# Nanobody substitutions against an Actinomycetota mRNA interferase

The target is an mRNA interferase from Actinomycetota, possibly one domain of it: MNPGTIWYAKPDPTVGREQTGRRPVLVVSSSDFARNIPDLVVAVPLTSRDRGLRHHISVVGDDTNLESETWALCEQVRAISRSRLDRMVGTVDRATLEAVRGVIATFLDL

The starting nanobody, numbered sequentially along its chain: EVQLVESGGGLVQAGGSLRLSCVASGISIENYVIAWYRQPPGNERDWVATITNDFTFYADSVKGRFTVSRDNAKNTLYLQMNSLEPEDTATYYCWDNRARIWGQGTLVTVSS

Modelled complex:
Amino acid sequence: MNPGTIWYAKPDPTVGREQTGRRPVLVVSSSDFARNIPDLVVAVPLTSRDRGLRHHISVVGDDTNLESETWALCEQVRAISRSRLDRMVGTVDRATLEAVRGVIATFLDL
Amino acid sequence: EVQLVESGGGLVQAGGSLRLSCVASGISIENYVIAWYRQPPGNERDWVATITNDFTFYADSVKGRFTVSRDNAKNTLYLQMNSLEPEDTATYYCWDNRARIWGQGTLVTVSS
């Protein structure tokens, strides 16, 4: 899984039998992480709802293939099983990826 | 319409400083991802620095030497470049993730 890629993730395993409720996520884990821990990714959920919060980073760009303005919910960064990533739909530019990673790092005093 | 216009480039000796400006029109630079990229001769554009909301981030190669800032009243992004090295030679571009546009760029040449 390459950092900066956007995937639809299957909902929590308890959700059900259909693809309903898939959520876009942005992969932020490094290529080194992916090589050493191949069963997991670290990702940030994306939303089309703008709540105006400073740590919700705008995710736009032609290569995202997202149809509406979208924001990365940096406070909701989480580990996701690789098997929950269904389809890659796009990528973000480097500036946006580094902004999202940077906000997360700030939350961790890095 | 929406425009980003870079300026401030030029020829400078290694160890010198320059300040680049990017004036935006047609959009506000506040509260979104605005960035500097650079394209060395014969190479691809590479990320340099980002400002978003109250956060700033830098590529490892420029940390401690470059500072990004903005003046919201002038709708202008700045890049202060100190301790310049010949490897910093490039055309520098301003970029805005909402408008998905690039400016025309400003050339920085750092000589030994």
């Amino acid at each position: 899984m390459n950092p900066g890629t956007i995937w639809y993730a299957k909902p929590d395993p308890t959700v059900g039998r259909e693809q309903t409720g898939r959520r876009p996520v942005l992969v932020v884990s490094s290529s080194d992480f992916a090589r050493n821990i191949p069963d997991l990714v670290v990702a940030v959920p994306l939303t089309s709802r703008d709540r105006g919060l400073r740590h919700h980073i705008s995710v736009v760009g032609d290569d995202t293939n997202l149809e509406s303005e979208t924001w990365a919910l940096c406070e909701q960064v989480r580990a996701i099983s690789r098997s929950r990533l269904d389809r890659m739909v796009g990528t973000v530019d480097r500036a946006t990826l580094e902004a999202v990673r940077g906000v997360i790092a700030t939350f961790l005093d890095l | 319409e929406v425009q980003l216009v870079e300026s401030g480039g030029g020829l400078v000796q290694a160890g010198g400083s320059l300040r680049l400006s990017c004036v935006a029109s047609g959009i506000s630079i506040e509260n979104y991802v605005i960035a500097w990229y650079r394209q060395p001769p014969g190479n691809e554009r590479d990320w340099v620095a980002t400002i978003t909301n109250d956060f700033t981030f830098y590529a490892d190669s420029v940390k401690g030497r470059f500072t990004v800032s903005r003046d919201n009243a002038k709708n202008t992004l700045y890049l202060q470049m100190n301790s310049l090295e010949p490897e910093d030679t490039a055309t520098y571009y301003c970029w805005d993730n909402r408008a998905r546009i690039w400016g025309q760029g400003t050339l920085v040449t750092v000589s030994s």

Every complex described here is modeled, and every binding outcome is a prediction rather than a measurement.

## 1. Arg100→Thr

With Arg100→Thr in CDR3, predicted affinity rises sharply. The arginine lies against the target's Gly61 and forms a salt bridge with Asp62, whereas threonine only grazes Asp62. Elsewhere, the binder's Phe55 reaches target Arg54, and its Asn97 trades a hydrogen bond to the target's Ser58 backbone for one to Asp93. The shorter side chain may let the binder settle in a way that outweighs the lost salt bridge. This variant becomes the baseline.

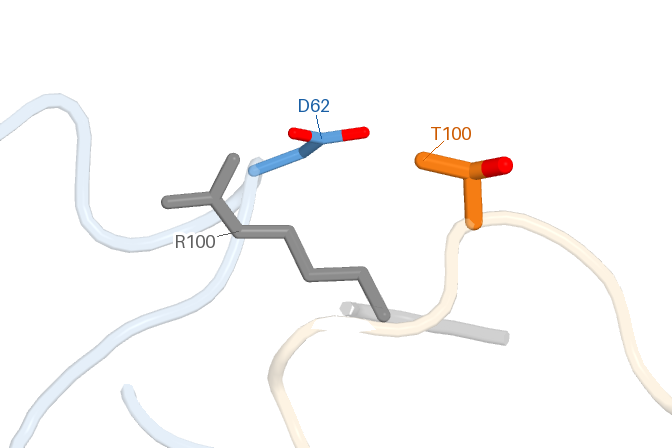
Arg100→Thr beside target Asp62, with the old side chain in gray, the new one in orange and the target in blue. The close-ups each come from a single predicted structure, whose polar contacts are dashed; the description keeps to bonds found in a majority of the models.

## 2. Asn97→Ile

Predicted affinity falls steeply with Asn97→Ile, also in CDR3. Asparagine rests against the target's Val60 and hydrogen-bonds to its Asp93 and Thr96. Isoleucine has no polar group to continue those side-chain bonds, a likely reason why the variant finds no reliable binding position. Asn97 stays.

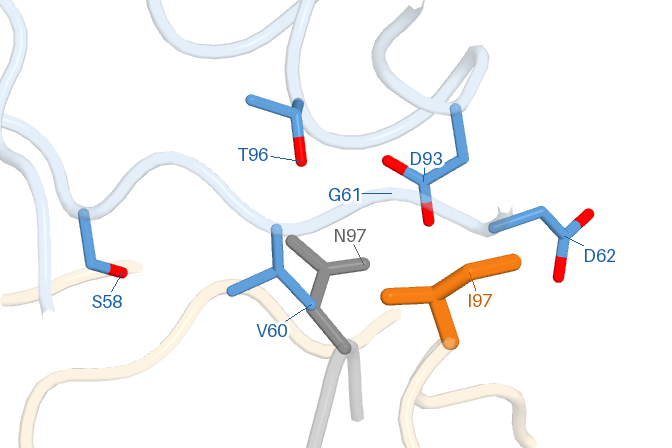
Asn97→Ile near target Val60, Asp93 and Thr96.

## 3. Thr52→Val and Phe55→Arg

Pairing Thr52→Val with Phe55→Arg in CDR2 brings a large fall in predicted affinity. In the baseline, Thr52 skims the target's Ile57 and Ala99, while Phe55 lies against its Arg54, Val103 and Thr106. The variant docks differently: valine meets target Ala99, Gly102 and Val103, and arginine moves to Ala105 and Leu110, bonding to the latter's backbone. A charged side chain may suit the ring's partly nonpolar site poorly, though either substitution could cause the shift. Neither is kept.

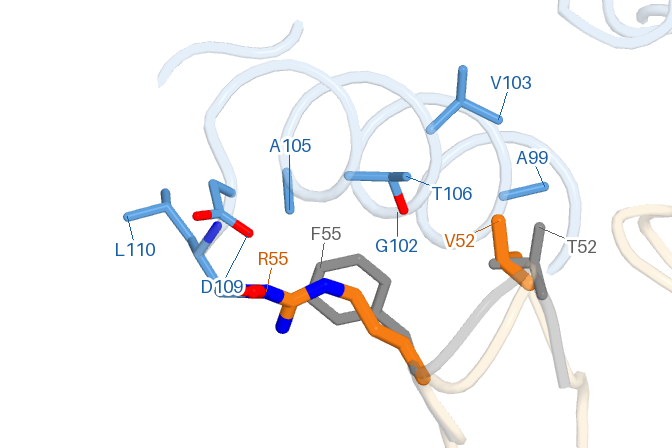
Thr52→Val and Phe55→Arg with target Ala99, Gly102, Val103, Ala105 and Leu110.

## 4. Tyr32→Val and Phe57→Leu

Tyr32→Val in CDR1 and Phe57→Leu in CDR2 together make predicted affinity fall sharply, and the modeled complex becomes uncertain. Tyr32 contacts the target's Ser58 and hydrogen-bonds to Glu69, a bond valine cannot make. Phe57 covers Ala99, Gly102 and Val103 on the target's helix, where leucine would offer a smaller, differently shaped surface. The two effects cannot be separated, and the baseline stands.

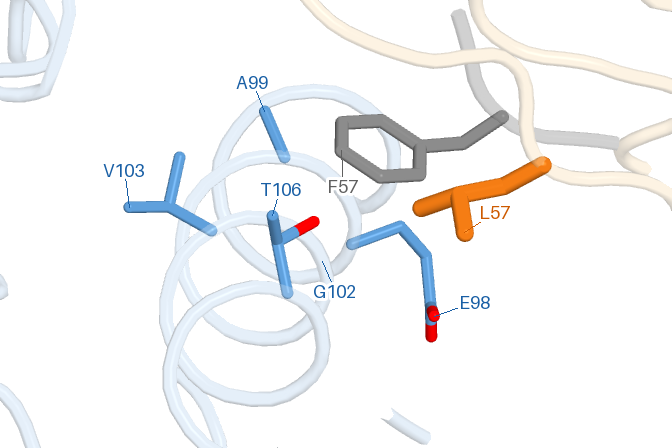
Phe57→Leu beside target Ala99, Gly102 and Val103.

## 5. Thr52→Lys

On its own, Thr52→Lys causes a steep fall in predicted affinity. Threonine makes only glancing contact with the target's Ile57 and Ala99, and with lysine no dependable binding arrangement emerges. A plausible cost is placing a positive charge among nonpolar groups, with the target's Arg54 nearby. Lysine is not adopted.

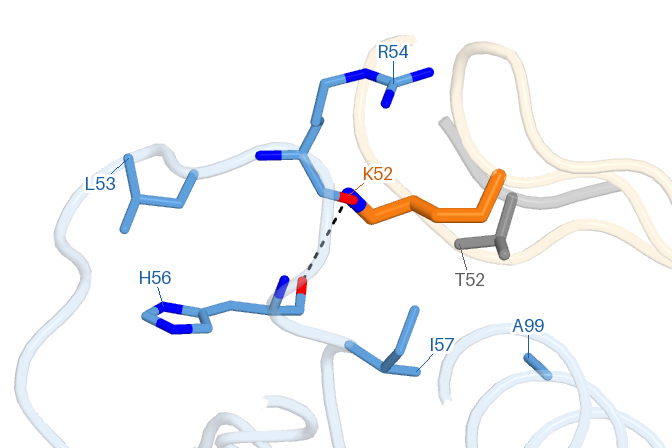
Thr52→Lys near target Arg54, His56, Ile57 and Ala99.

## 6. Thr52→Tyr and Phe57→Asn

When Thr52→Tyr accompanies Phe57→Asn, predicted affinity rises. Tyrosine reaches much farther than threonine, settling against the target's His56 and Ile57 and hydrogen-bonding to the His56 backbone. Asparagine gives up the phenylalanine's contacts with target Ala99 and Val103, keeps Gly102, and bonds to both the side chain and backbone of Glu98.

Around them, the binder's Val33 gains target Thr96 and Ala99, and its Thr50 bonds to the Ala95 backbone. Its Tyr37 loses a bond to target Asp93, and its Asp54 and Phe55 lie less closely against Arg54. The pair may work by filling space beside the target's loop while giving Glu98 a polar partner, but neither substitution can be credited alone. Both enter the baseline.

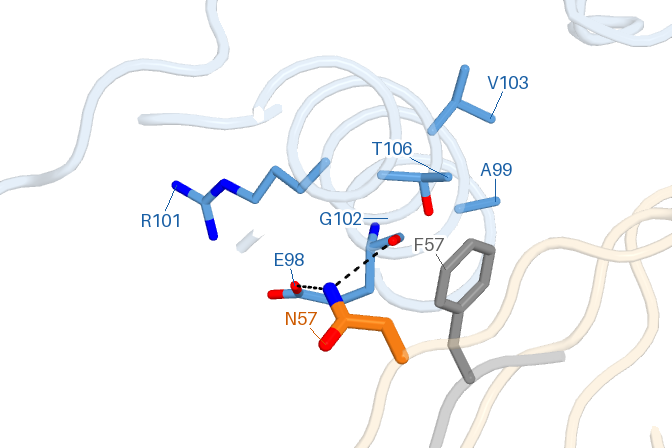
Phe57→Asn beside target Glu98, Ala99, Gly102 and Val103.

## 7. Ile34→Met and Thr50→Ser

Predicted affinity rises with Ile34→Met in CDR1 and Thr50→Ser in CDR2. Neither residue at position 34 makes lasting contact with the target. Serine keeps threonine's hydrogen bond to the target's Ala95 backbone and its contact with Ala99, but no longer presses against Ala95.

The binder's Trp95 now lies against target Asp93 and Ala95, its Val33 leaves Ala95 and Thr96, and its Asn97 switches a backbone partner from Val60 to Ser58. Removing a methyl group may ease the fit against the helix, or methionine may act from within the nanobody; the contacts do not settle which. Both substitutions are carried forward.

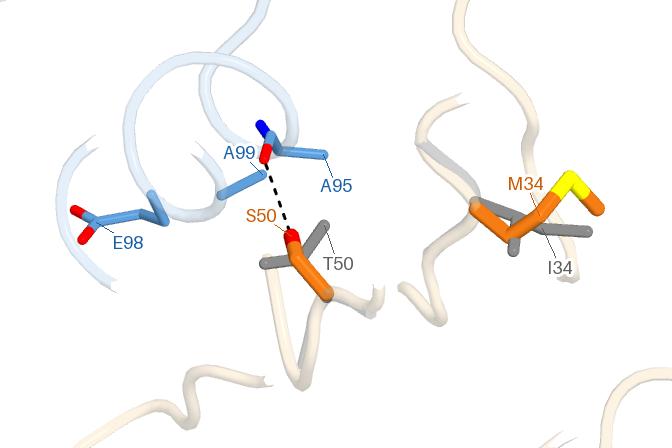
Ile34→Met and Thr50→Ser with target Ala95, Glu98 and Ala99.

## 8. Val33→Leu and Asp54→Tyr

Combining Val33→Leu in CDR1 with Asp54→Tyr in CDR2 produces a large fall in predicted affinity. Leucine adds target Thr96 to valine's contact with Ala99. Tyrosine lies against the target's Arg54 but cannot replace aspartate's salt bridge to it. The binder's Tyr32 and Tyr52 also lose their hold on target Ser58. Lost charge pairing, crowding at the helix or both could be responsible, and the baseline is unchanged.

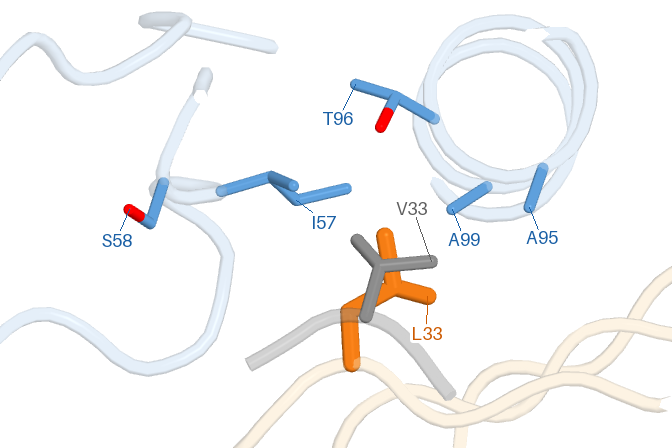
Val33→Leu beside target Ser58, Thr96 and Ala99.

## 9. Tyr52→Lys and Thr100→Met

With Tyr52→Lys and Thr100→Met, predicted affinity falls sharply and the binder cannot be placed with confidence. In the baseline, Tyr52 rests on the target's His56 and Ile57 and bonds to the backbone at His56 and Ser58, while Thr100 sits against Asp62. Lysine at 52 is already unfavorable alone in variant 5, so it is the likelier cause, although the longer methionine may contribute. Both are set aside.

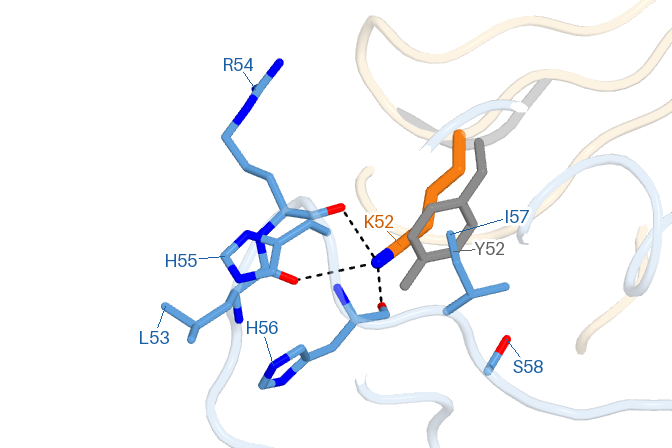
Tyr52→Lys beside target His56, Ile57 and Ser58.

## 10. Phe55→Gln

Predicted affinity falls a long way with Phe55→Gln. The baseline's phenylalanine nestles among the target's His55, Val103, Thr106 and Phe107, whereas glutamine merely brushes Gly102 and Thr106. Neighbors shift too: the binder's Ser50 loses its hold on the helix, and its Tyr52 leaves target His56 for Val103 and the Arg54 backbone. This single substitution suggests that the nonpolar ring both fills its site and steadies the rest of CDR2. Phe55 remains.

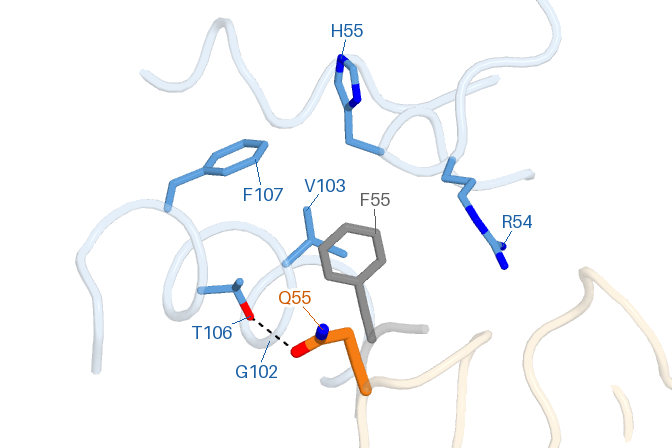
Phe55→Gln among target His55, Gly102, Val103, Thr106 and Phe107.

## 11. Ala35→Asp and Phe55→Tyr

Ala35→Asp in CDR1, together with Phe55→Tyr, makes predicted affinity fall steeply, leaving no convincing complex. Alanine sits just within reach of the target's Ala95, where aspartate would bring a charge against a nonpolar side chain. Tyrosine preserves the ring at 55 but adds a hydroxyl near target Val103 and Phe107. Either could be disruptive, so this does not show whether tyrosine alone is tolerated. The baseline holds.

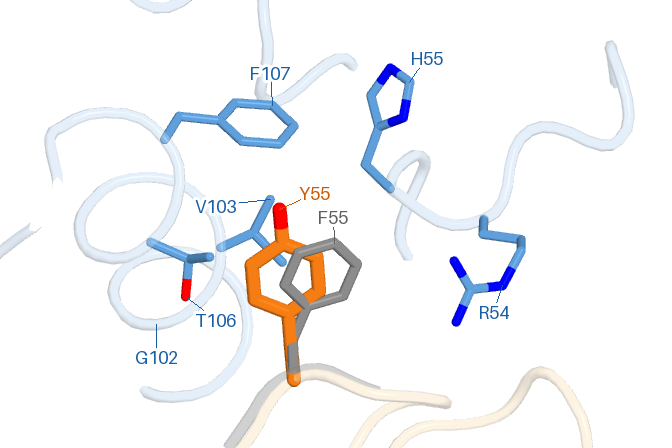
Phe55→Tyr near target His55, Val103, Thr106 and Phe107.

## 12. Phe55→Asp

Phe55→Asp leads to a sharp fall in predicted affinity, with no trustworthy placement of the binder. Aspartate is too short to cover the target surface from His55 to Phe107 as the ring does, and its charge is probably costly beside Val103. The result agrees with the glutamine variant, and phenylalanine is retained.

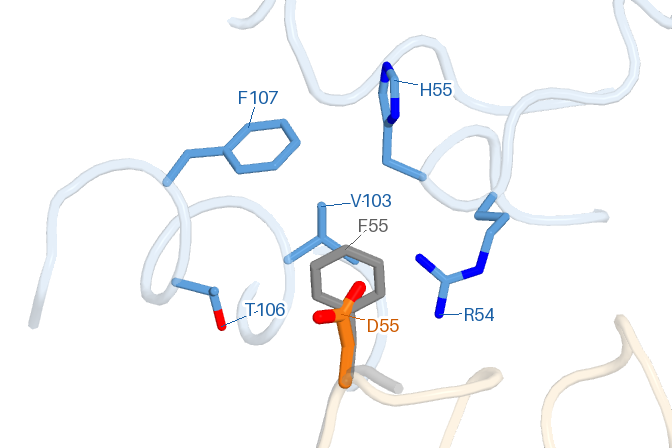
Phe55→Asp near target His55, Val103, Thr106 and Phe107.

## 13. Asp54→Glu

After Asp54→Glu, predicted affinity is essentially unchanged. Glutamate preserves the salt bridge to the target's Arg54, and its longer chain also lies against that arginine. The flexible partner seems to accommodate either acid, with no evident benefit from the added contact. The baseline keeps Asp54.

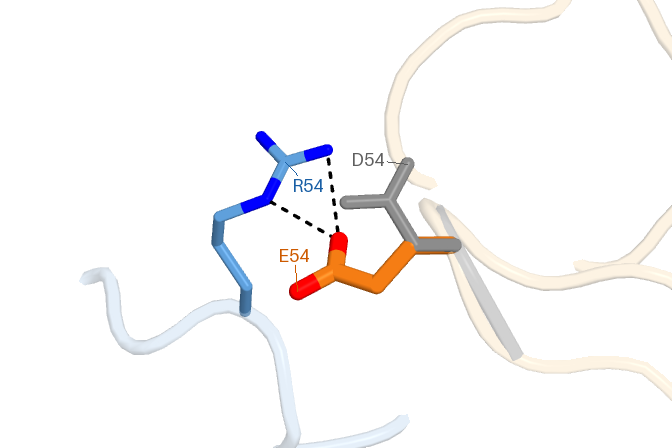
Asp54→Glu beside target Arg54.

## 14. Asp54→Trp and Asn57→Arg

A large fall in predicted affinity follows Asp54→Trp with Asn57→Arg, and the binding position is unresolved. Tryptophan removes the acid that pairs with the target's Arg54. Arginine replaces a compact hydrogen-bonding partner of target Glu98 with a long, positive side chain close to the target's own Arg101. Each change has a plausible cost, and neither is carried forward.

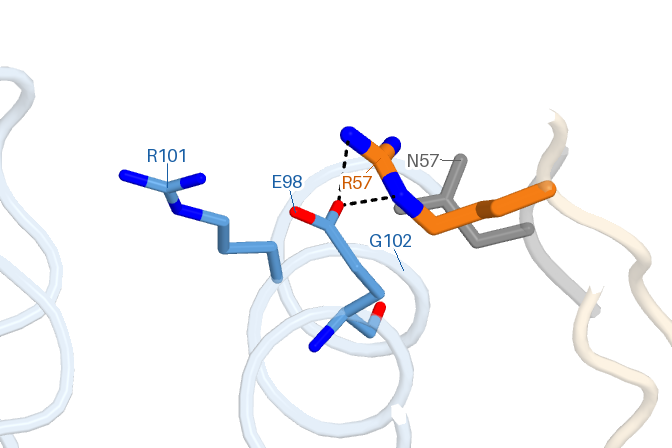
Asn57→Arg near target Glu98, Arg101 and Gly102.

## 15. Phe55→Val and Thr100→Tyr

Under Phe55→Val and Thr100→Tyr, predicted affinity falls sharply. Valine is nonpolar but reaches only the target's Gly102, giving up all of the ring's partners. Tyrosine extends threonine's contact with target Asp62 to Gly61 and Asp93. As with glutamine at 55, the binder's Ser50 leaves target Ala99 and its Tyr52 leaves His56. That resemblance points toward the missing ring, although bulk at 100 may also hurt. The baseline stays.

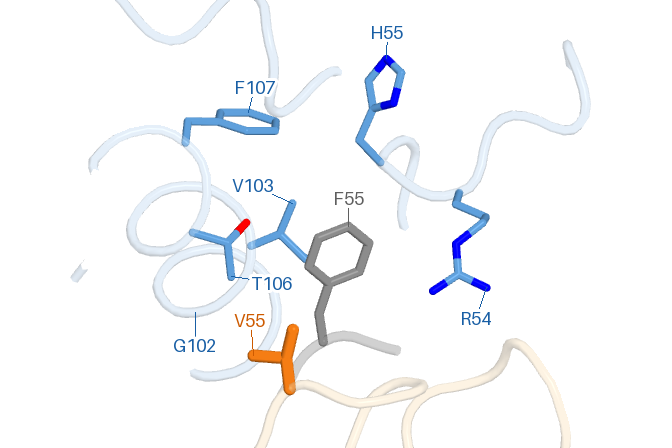
Phe55→Val among target His55, Gly102, Val103, Thr106 and Phe107.

## 16. Asn57→Lys

With Asn57→Lys alone, predicted affinity falls. Lysine forms a salt bridge with the target's Glu98 and lies along Glu98, Arg101 and Gly102, but asparagine's hydrogen bond to the Glu98 backbone is gone. The new charge pair apparently fails to repay that loss, perhaps because target Arg101 repels the lysine. Asn57 is kept.

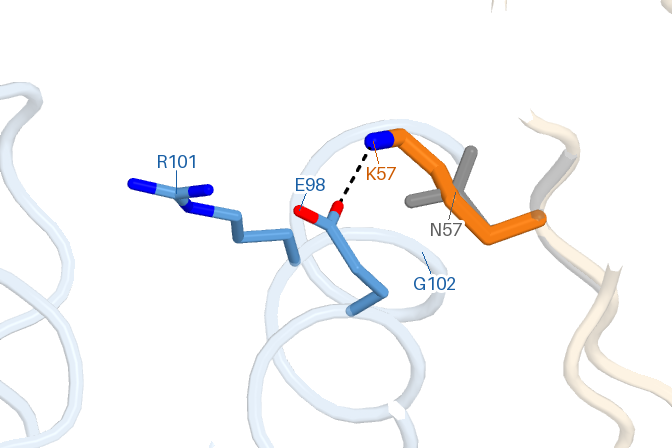
Asn57→Lys beside target Glu98, Arg101 and Gly102.

## 17. Val33→Arg and Thr100→Ile

Predicted affinity falls steeply with Val33→Arg and Thr100→Ile, and the modeled complex is unreliable. Valine fits against the target's Ala99, where arginine would need much more room and a partner for its charge. Isoleucine removes threonine's hydroxyl beside the acidic target residue Asp62. Their separate effects are unknown, and neither is adopted.

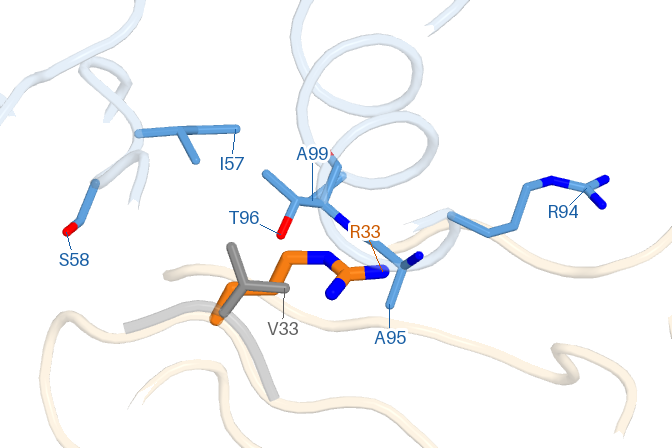
Val33→Arg near target Ala95, Thr96 and Ala99.

## What the predictions favor at this target

The best design is variant 7, which carries Ile34→Met, Thr50→Ser, Thr52→Tyr, Phe57→Asn and Arg100→Thr. Its interface is modeled with confidence, and its predicted affinity is far above that of the starting nanobody.

Its sequence: EVQLVESGGGLVQAGGSLRLSCVASGISIENYVMAWYRQPPGNERDWVASIYNDFTNYADSVKGRFTVSRDNAKNTLYLQMNSLEPEDTATYYCWDNRATIWGQGTLVTVSS

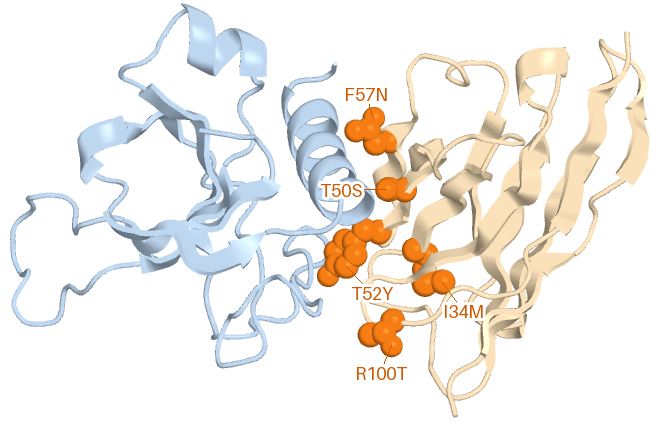
The final complex, with the target in pale blue, the binder in pale orange and the side chains that differ from the start as orange spheres.

The predictions favor a binder that covers the target's helix from Arg94 to Phe107 while hydrogen-bonding to the neighboring loop. The best-supported preference is phenylalanine at binder position 55, against target His55, Val103, Thr106 and Phe107. Glutamine and aspartate are each strongly unfavorable there, and no paired replacement succeeds.

Along the helix, the favored design sets compact Val33 and Ser50 against target Ala99, and the neutral amide of Asn57 against Glu98. Framework residues Tyr37 and Trp47, with Trp95 in CDR3, surround target Ala95, although these are never varied. On the loop side, Tyr52 supplies a ring and hydrogen bonds to the target's backbone, either acid at 54 pairs with target Arg54, and polar Asn97 is much preferred to isoleucine. At 100, a small threonine beside target Asp62 is favored over arginine. The benefits of Tyr52 with Asn57, and of Met34 with Ser50, are seen only as pairs.

The predictions argue against lysine at 52 or 57 and, less directly, against enlarging Val33, charging Ala35, shrinking Tyr32 or replacing the acid at 54 with an aromatic ring. An added salt bridge is a poor guide here: the variants that give up one at target Asp62 or forgo one at Glu98 have the higher predicted affinity.